The surface that this binder covers is a broad, largely hydrophobic stretch of β-sheet, bordered by helices and loops. It belongs to a DUF4440 domain-containing protein from Kocuria, and the binder is a 76-residue miniprotein with three helices. Every structure and outcome here is a computed prediction, and none comes from an assay.

The target sequence was: MSPVRAAVPFYGDLMTDHGLMILVDGSVMDRDAVIASFNDAPGWDTYEITDPRLVPAGGQTAALIYKAKASRGDAEPFEAVMNSTYALVDGQPGLALYQQTTSTH

The starting binder was: NNLEEYADEFLKAVNEIQESIRNKESPEKVLERIERAVREIASRSSDDDGKKSFLFIKVILKDLYYQFYFLFLIRR

Backbone model:
């Protein structure tokens, strides 16, 4: 089974009801839009995470900050710094916010 | 929660997941590695803050694994 097919039920359960993903182009996606985007996702040939940092934010919230670099074919690699913020909902962690920040200036 | 106490174990788990992906291991195998890493972290903690911490770590590791395949882009 490909990871693509497994990701749909995972993110459907992971994202909180009001959770949002904010992409580098300024797009803001809710849970339904995220799930729909997997239908046409091309995947990556390589994906690397560096400098992961766990950020506690009280007993009910935590964040992960990390840098990601991803490539596909001969195209220029995509690089960004990510913030994933998780919150407990009914005692279970869910993804409340995900934000990509470009690493270029 | 006391996430800082598990930072080294978390980093080790992230590196293992990246290696498993580079070796093209099945999703079931990678998820099993995540569960094992979380159990190891949980065995070191007996308080309520530790329980919350490894719940977060489990979810974070799974999210990172699936992000390896789906990093959402400006160009879809």
């Amino acid at each position: 089974m490909s990871p693509v097919r497994a990701a749909v039920p995972f993110y459907g359960d992971l994202m909180t009801d009001h959770g949002l993903m904010i992409l580098v182009d300024g797009s803001v996606m809710d849970r339904d839009a995220v799930i729909a985007s997997f239908n046409d996702a091309p995947g990556w040939d390589t994906y690397e995470i560096t400098d992961p940092r766990l950020v506690p934010a009280g007993g009910q919230t935590a964040a992960l900050i990390y840098k990601a670099k991803a490539s596909r074919g001969d195209a220029e690699p995509f690089e960004a710094v990510m913030n994933s913020t998780y919150a407990l909902v009914d005692g279970q962690p869910g993804l409340a916010l995900y934000q990509q920040t470009t690493s270029t200036h | 929660n006391n996430l800082e106490e598990y930072a080294d174990e978390f980093l080790k788990a992230v590196n293992e997941i990246q290696e498993s992906i580079r070796n093209k291991e099945s999703p079931e195998k990678v998820l099993e590695r995540i569960e094992r890493a979380v159990r190891e972290i949980a065995s070191r903690s007996s308080d309520d803050d530790g329980k919350k911490s490894f719940l977060f770590i489990k979810v974070i590791l799974k999210d990172l694994y699936y992000q390896f395949y789906f990093l959402f882009l400006i160009r879809r």

Each variant was made from the working design, meaning the best so far, and compared with it. All swaps were in the binder.

The first swap was leucine 73 to phenylalanine, in the tail, where the leucine rested against the target's Trp44 and Phe78. The prediction came out about level, so the leucine stayed. The new ring only grazed Trp44.

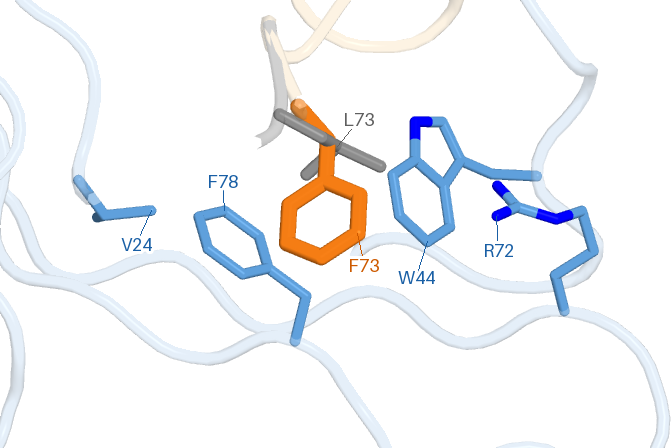
Leucine 73 to phenylalanine near target Trp44 and Phe78, with the old side chain gray, the new one orange and target residues blue. Each close-up shows one of several predicted models, with close polar atoms joined by dashes; the description keeps to bonds found in a majority of the models.

Next came phenylalanine 68 to asparagine, on the third helix, replacing a ring that lay against target Tyr47 and Ile49. This too was roughly a draw, and was not kept. Asn68 touched only Tyr47, but a new salt bridge from binder Arg22 to target Glu48 may have compensated.

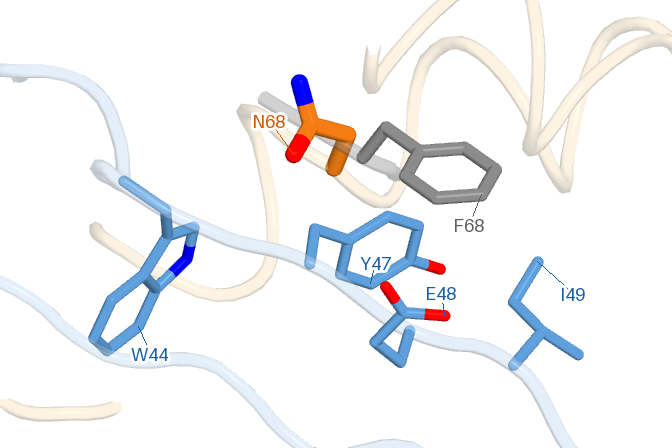
Phenylalanine 68 to asparagine, beside target Tyr47 and Ile49.

One variant paired phenylalanine 10 to leucine with phenylalanine 72 to isoleucine. The first ring sat on target Leu54 and Leu64, while the second brushed target Leu23, Tyr98 and Gln100. The pair came out behind in the prediction. Leu10 kept only Leu54, and Ile72 found no lasting contact, though this variant could not separate their effects.

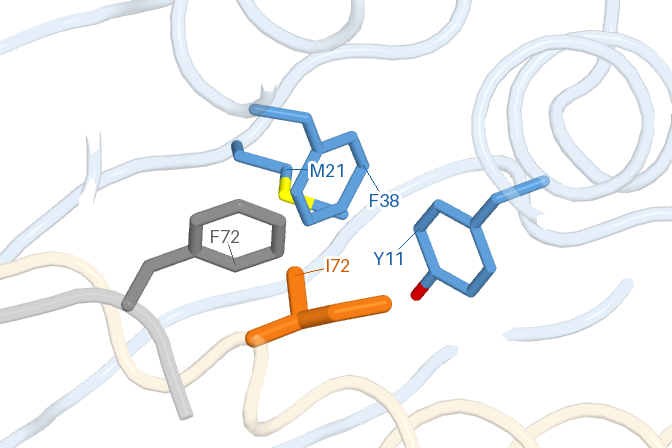
Phenylalanine 72 to isoleucine near target Tyr11, Met21 and Phe38, with the old binder overlaid on the new pose.

Glutamate 28 to glycine came with leucine 64 to alanine. The glutamate scarcely reached target Met1, and the leucine nestled among target Ile49, Leu64 and Tyr66. This variant fell far behind, and no reliable placement on the target emerged. Alanine may have left a hydrophobic cavity, and glycine may have loosened the second helix.

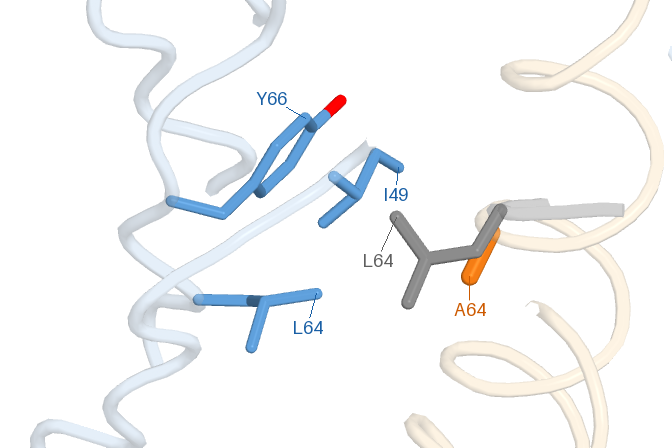
Leucine 64 to alanine, among target Ile49, Leu64 and Tyr66.

Glutamate 28 to arginine changed that same residue near target Met1 on its own. The prediction hardly moved, and the glutamate stayed. Arg28 had no consistent partner on the target, suggesting that charge mattered little there.

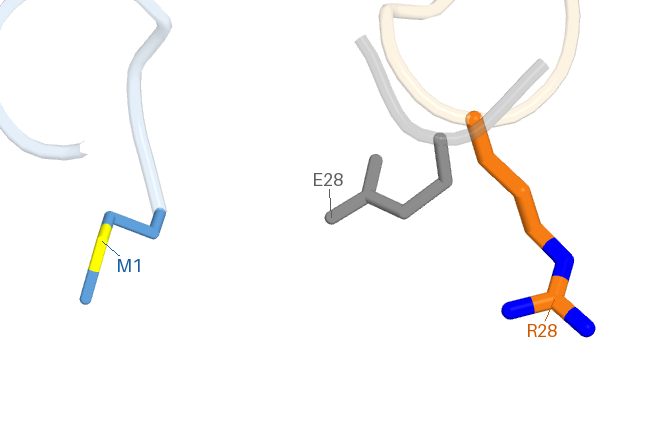
Glutamate 28 to arginine, near target Met1.

On the first helix, phenylalanine 10 to methionine replaced the ring lying across target Leu54 and Leu64. It came out behind. Met10 touched only Leu54, and binder Lys52 lost its hydrogen bond to target Gln60. A flexible chain probably covered the two leucines less well than a flat ring.

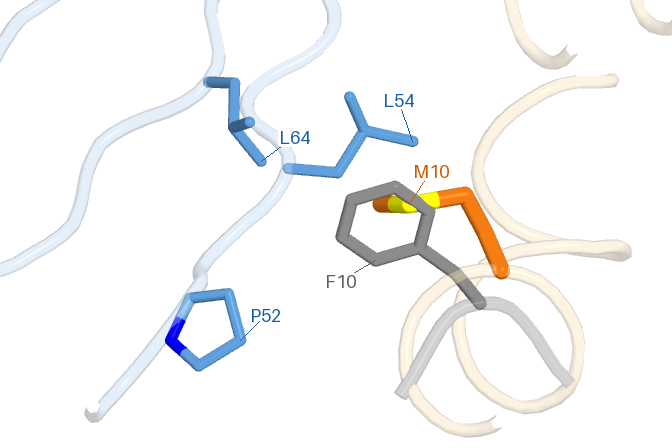
Phenylalanine 10 to methionine, with target Pro52, Leu54 and Leu64.

Phenylalanine 10 to leucine was then tried alone, opposite the same two target leucines. The prediction placed it behind the working design. Again the contact with target Leu64 disappeared, so being hydrophobic seemed insufficient without the ring's reach.

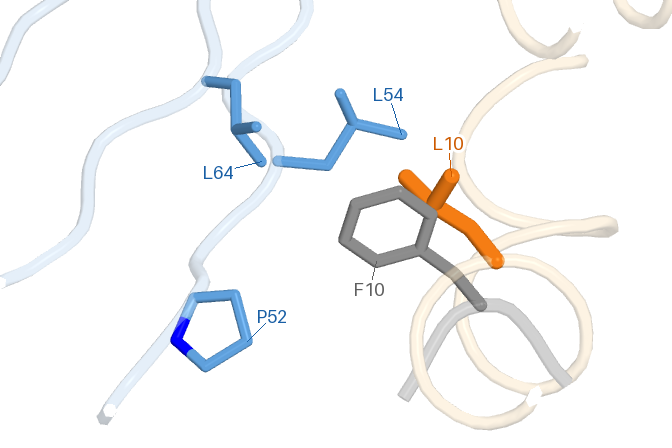
Phenylalanine 10 to leucine, with target Pro52, Leu54 and Leu64.

Lysine 52 to tyrosine was combined with phenylalanine 72 to tyrosine. The lysine hydrogen-bonded to target Gln60 and leaned on Leu88, while the phenylalanine skimmed target Leu23, Tyr98 and Gln100. The result was about even, and neither was adopted. Tyr52 kept Leu88 without the hydrogen bond, and Tyr72 settled against target Ser37 and Phe38, so gains and losses may have cancelled.

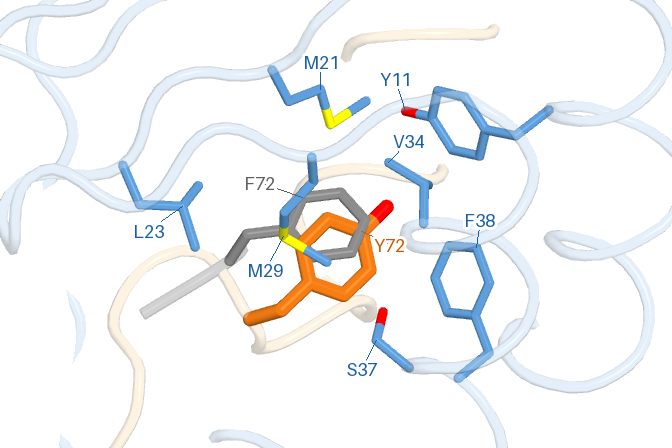
Phenylalanine 72 to tyrosine, near target Leu23, Ser37 and Phe38.

Glutamate 4 to arginine reversed the charge of a residue resting on target Pro56. It made no real difference to the prediction and was set aside. Arg4 touched the same proline, presumably through the hydrocarbon stem that both side chains have.

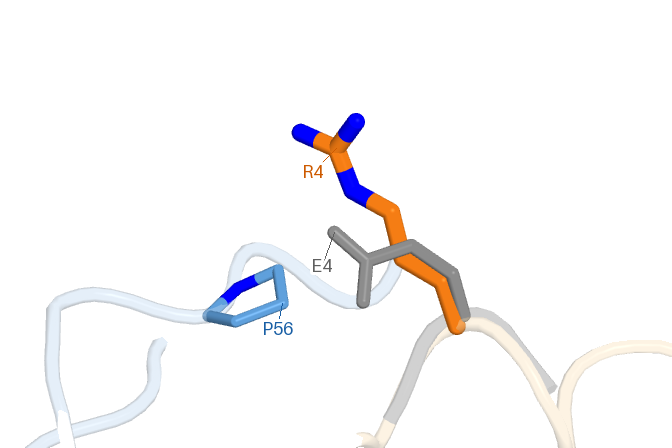
Glutamate 4 to arginine, beside target Pro56.

Next door, leucine 3 to isoleucine altered another residue lying on target Pro56. This variant came out ahead in the prediction and became the working design. Ile3 kept Pro56 and also reached target Leu54 and Ala62. Branching closer to the backbone apparently fitted this patch better, with no change in size.

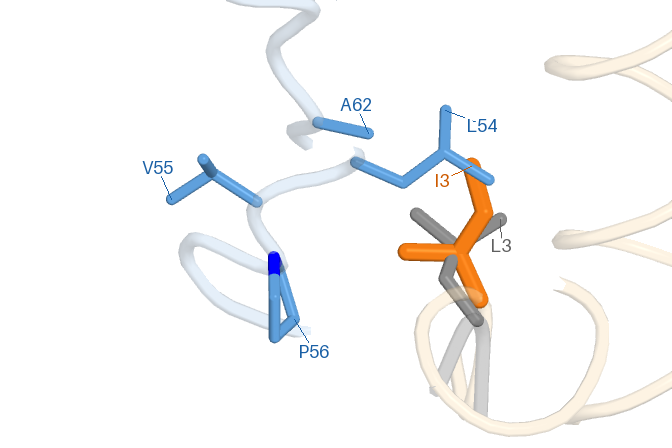
Leucine 3 to isoleucine, with target Leu54, Pro56 and Ala62.

Glutamine 18 to lysine arrived together with phenylalanine 68 to leucine. The glutamine lay against target Ile49 and hydrogen-bonded to its backbone, and the phenylalanine touched target Tyr47 and Ile49. The prediction put the pair ahead, and both swaps joined Ile3 in the working design. Lys18 kept the backbone bond, Leu68 touched Ile49, and binder Gln67 gained a contact with Ile49 too. Local repacking may have helped, but this variant alone could credit neither swap.

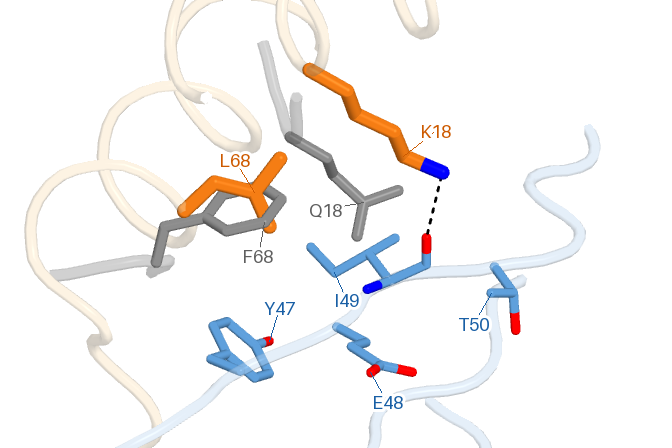
Glutamine 18 to lysine and phenylalanine 68 to leucine, along target Tyr47, Glu48 and Ile49.

Another variant joined leucine 64 to lysine with isoleucine 74 to leucine. The binder's Leu64 sat among target Ile49, Leu64 and Tyr66. Its Ile74 lay on target Met21, Leu23, Met29 and Val34, with a backbone hydrogen bond to Gln100. The variant landed far behind, with no dependable bound arrangement. Burying a charge was the likeliest cause, although the tail swap could have contributed.

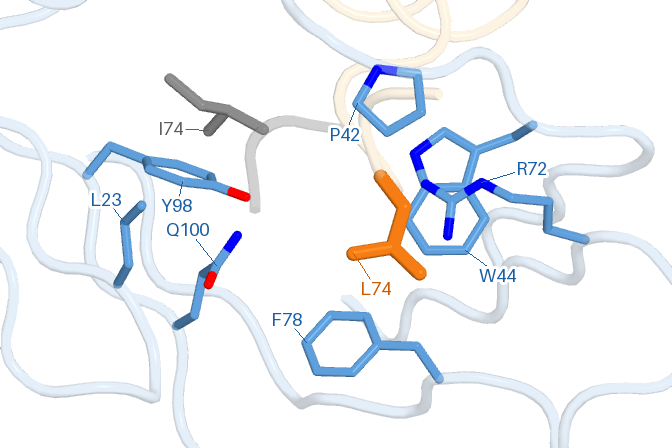
Isoleucine 74 to leucine near target Leu23, Trp44 and Gln100, with the variant overlaid on the earlier pose.

Asparagine 15 to tyrosine was tried with leucine 71 to histidine. The asparagine had no regular target contact, and the leucine touched target Trp44 and Tyr47. They finished about level with the working design, which stood. Tyr15 also found no partner, while His71 hydrogen-bonded to the backbone of target Trp44 and Asp45 and lay against Thr46 and Tyr47. Packing lost at binder Ile3 and Ile74 may have offset those bonds.

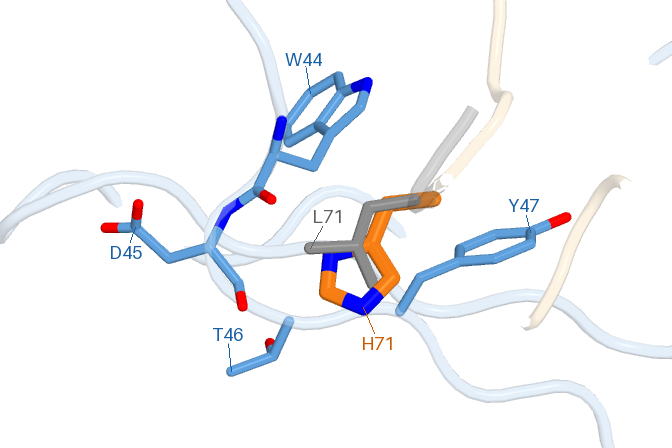
Leucine 71 to histidine, beside target Trp44, Asp45, Thr46 and Tyr47.

Glutamate 4 to valine and leucine 68 to alanine changed residues touching target Pro56 and Ile49, respectively. Together they came out far behind in the prediction. Val4 still met Pro56, but Ala68 touched target Tyr47 instead, the binder shifted, and its Gln67 lost hold of Tyr47. Valine's poor fit to helices or alanine's small size could have been responsible, though asparagine at 68 had earlier given up Ile49 without evident cost.

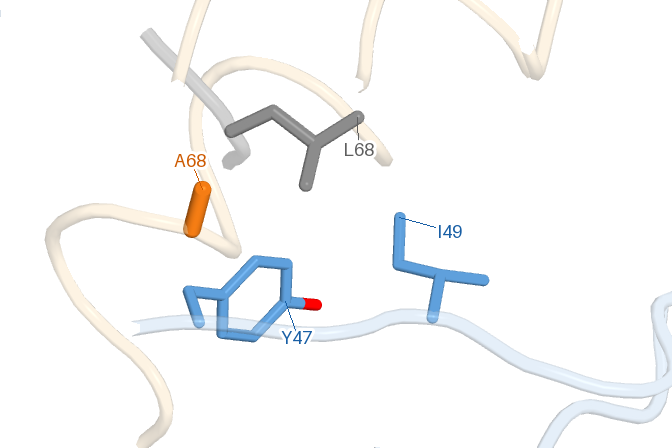
Leucine 68 to alanine, with target Tyr47 and Ile49.

Lysine 18 to glutamine restored the original residue where the lysine bonded to the backbone of target Ile49. The reversal came out behind. Gln18 made that bond and also rested on Ile49, yet binder Gln67 lost its hydrogen bond and packing with target Tyr47. Lysine therefore helped the prediction when Leu68 was present, perhaps indirectly, or through attraction to the target's nearby Glu48.

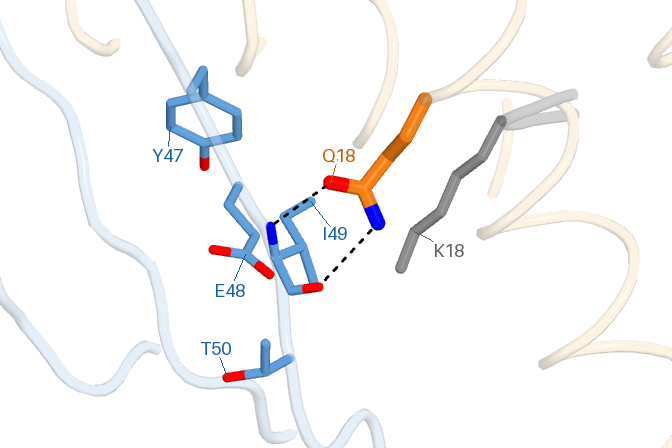
Lysine 18 to glutamine, near target Tyr47, Glu48 and Ile49.

Leucine 68 to aspartate was paired with arginine 75 to glutamate. The leucine touched target Ile49, and the arginine lay along target Trp44 and Phe78. In the prediction, this variant trailed the working design. Asp68 touched target Tyr47, Glu75 made no stable contact, and binder Gln67 lost its hydrogen bonds to target Tyr47 and Tyr66. Either acid may have been ill suited to this aromatic region flanked by acidic target residues.

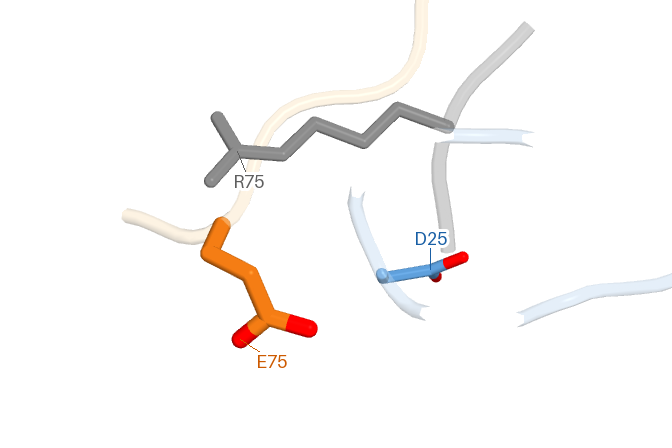
Arginine 75 to glutamate near target Asp25, with the old binder overlaid on the new pose.

Isoleucine 60 to leucine changed a third-helix residue seated on target Leu64 and Tyr86. It came out far behind, and the binder could not be placed with confidence. That left no contacts to explain the result, but with size unchanged, side-chain shape probably mattered.

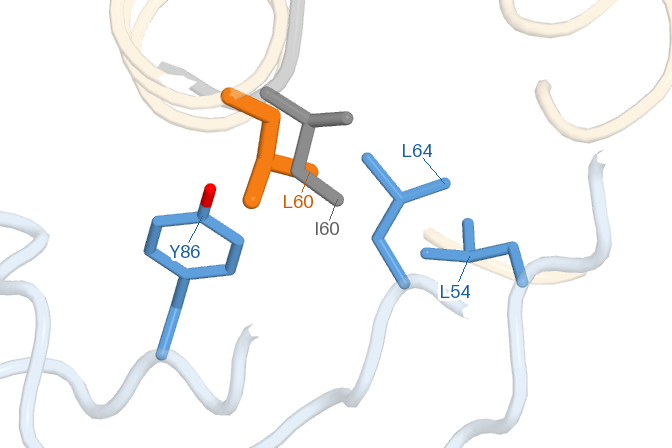
Isoleucine 60 to leucine, with target Leu54, Leu64 and Tyr86.

The best design overall thus carried leucine 3 to isoleucine, glutamine 18 to lysine and phenylalanine 68 to leucine. It came out far ahead of the start in the prediction, with a confidently modelled interface.

Its sequence was: NNIEEYADEFLKAVNEIKESIRNKESPEKVLERIERAVREIASRSSDDDGKKSFLFIKVILKDLYYQLYFLFLIRR

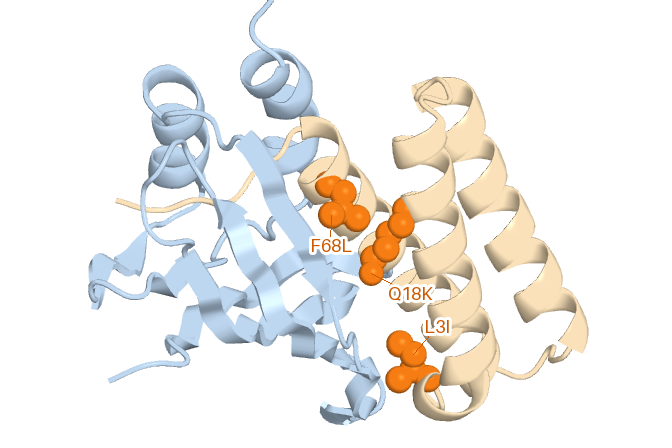
The whole final complex, with the target pale blue, the binder pale orange and the side chains that differ from the start as orange spheres.

What the predictions favored against this target was closely fitted hydrophobic coverage of its sheet. On the binder's first helix, that meant a β-branched Ile3 against target Leu54, Pro56 and Ala62, and an aromatic Phe10 spanning target Leu54 and Leu64. On the third helix it meant Ile60 and probably Leu64, although the latter was only ever changed alongside another residue. Binder Phe56 also made extensive contact but was never varied.

Around target Tyr47 and Ile49, the predictions favored the binder's Lys18 with Leu68, beside a hydrogen-bonding Gln67. They tolerated arginine at binder positions 4 and 28 and several swaps in the tail. They disfavored leucine or methionine at 10 and leucine at 60 and, on the weaker evidence of paired swaps, alanine or lysine at 64, valine at 4 with alanine at 68, and acids at 68 and 75.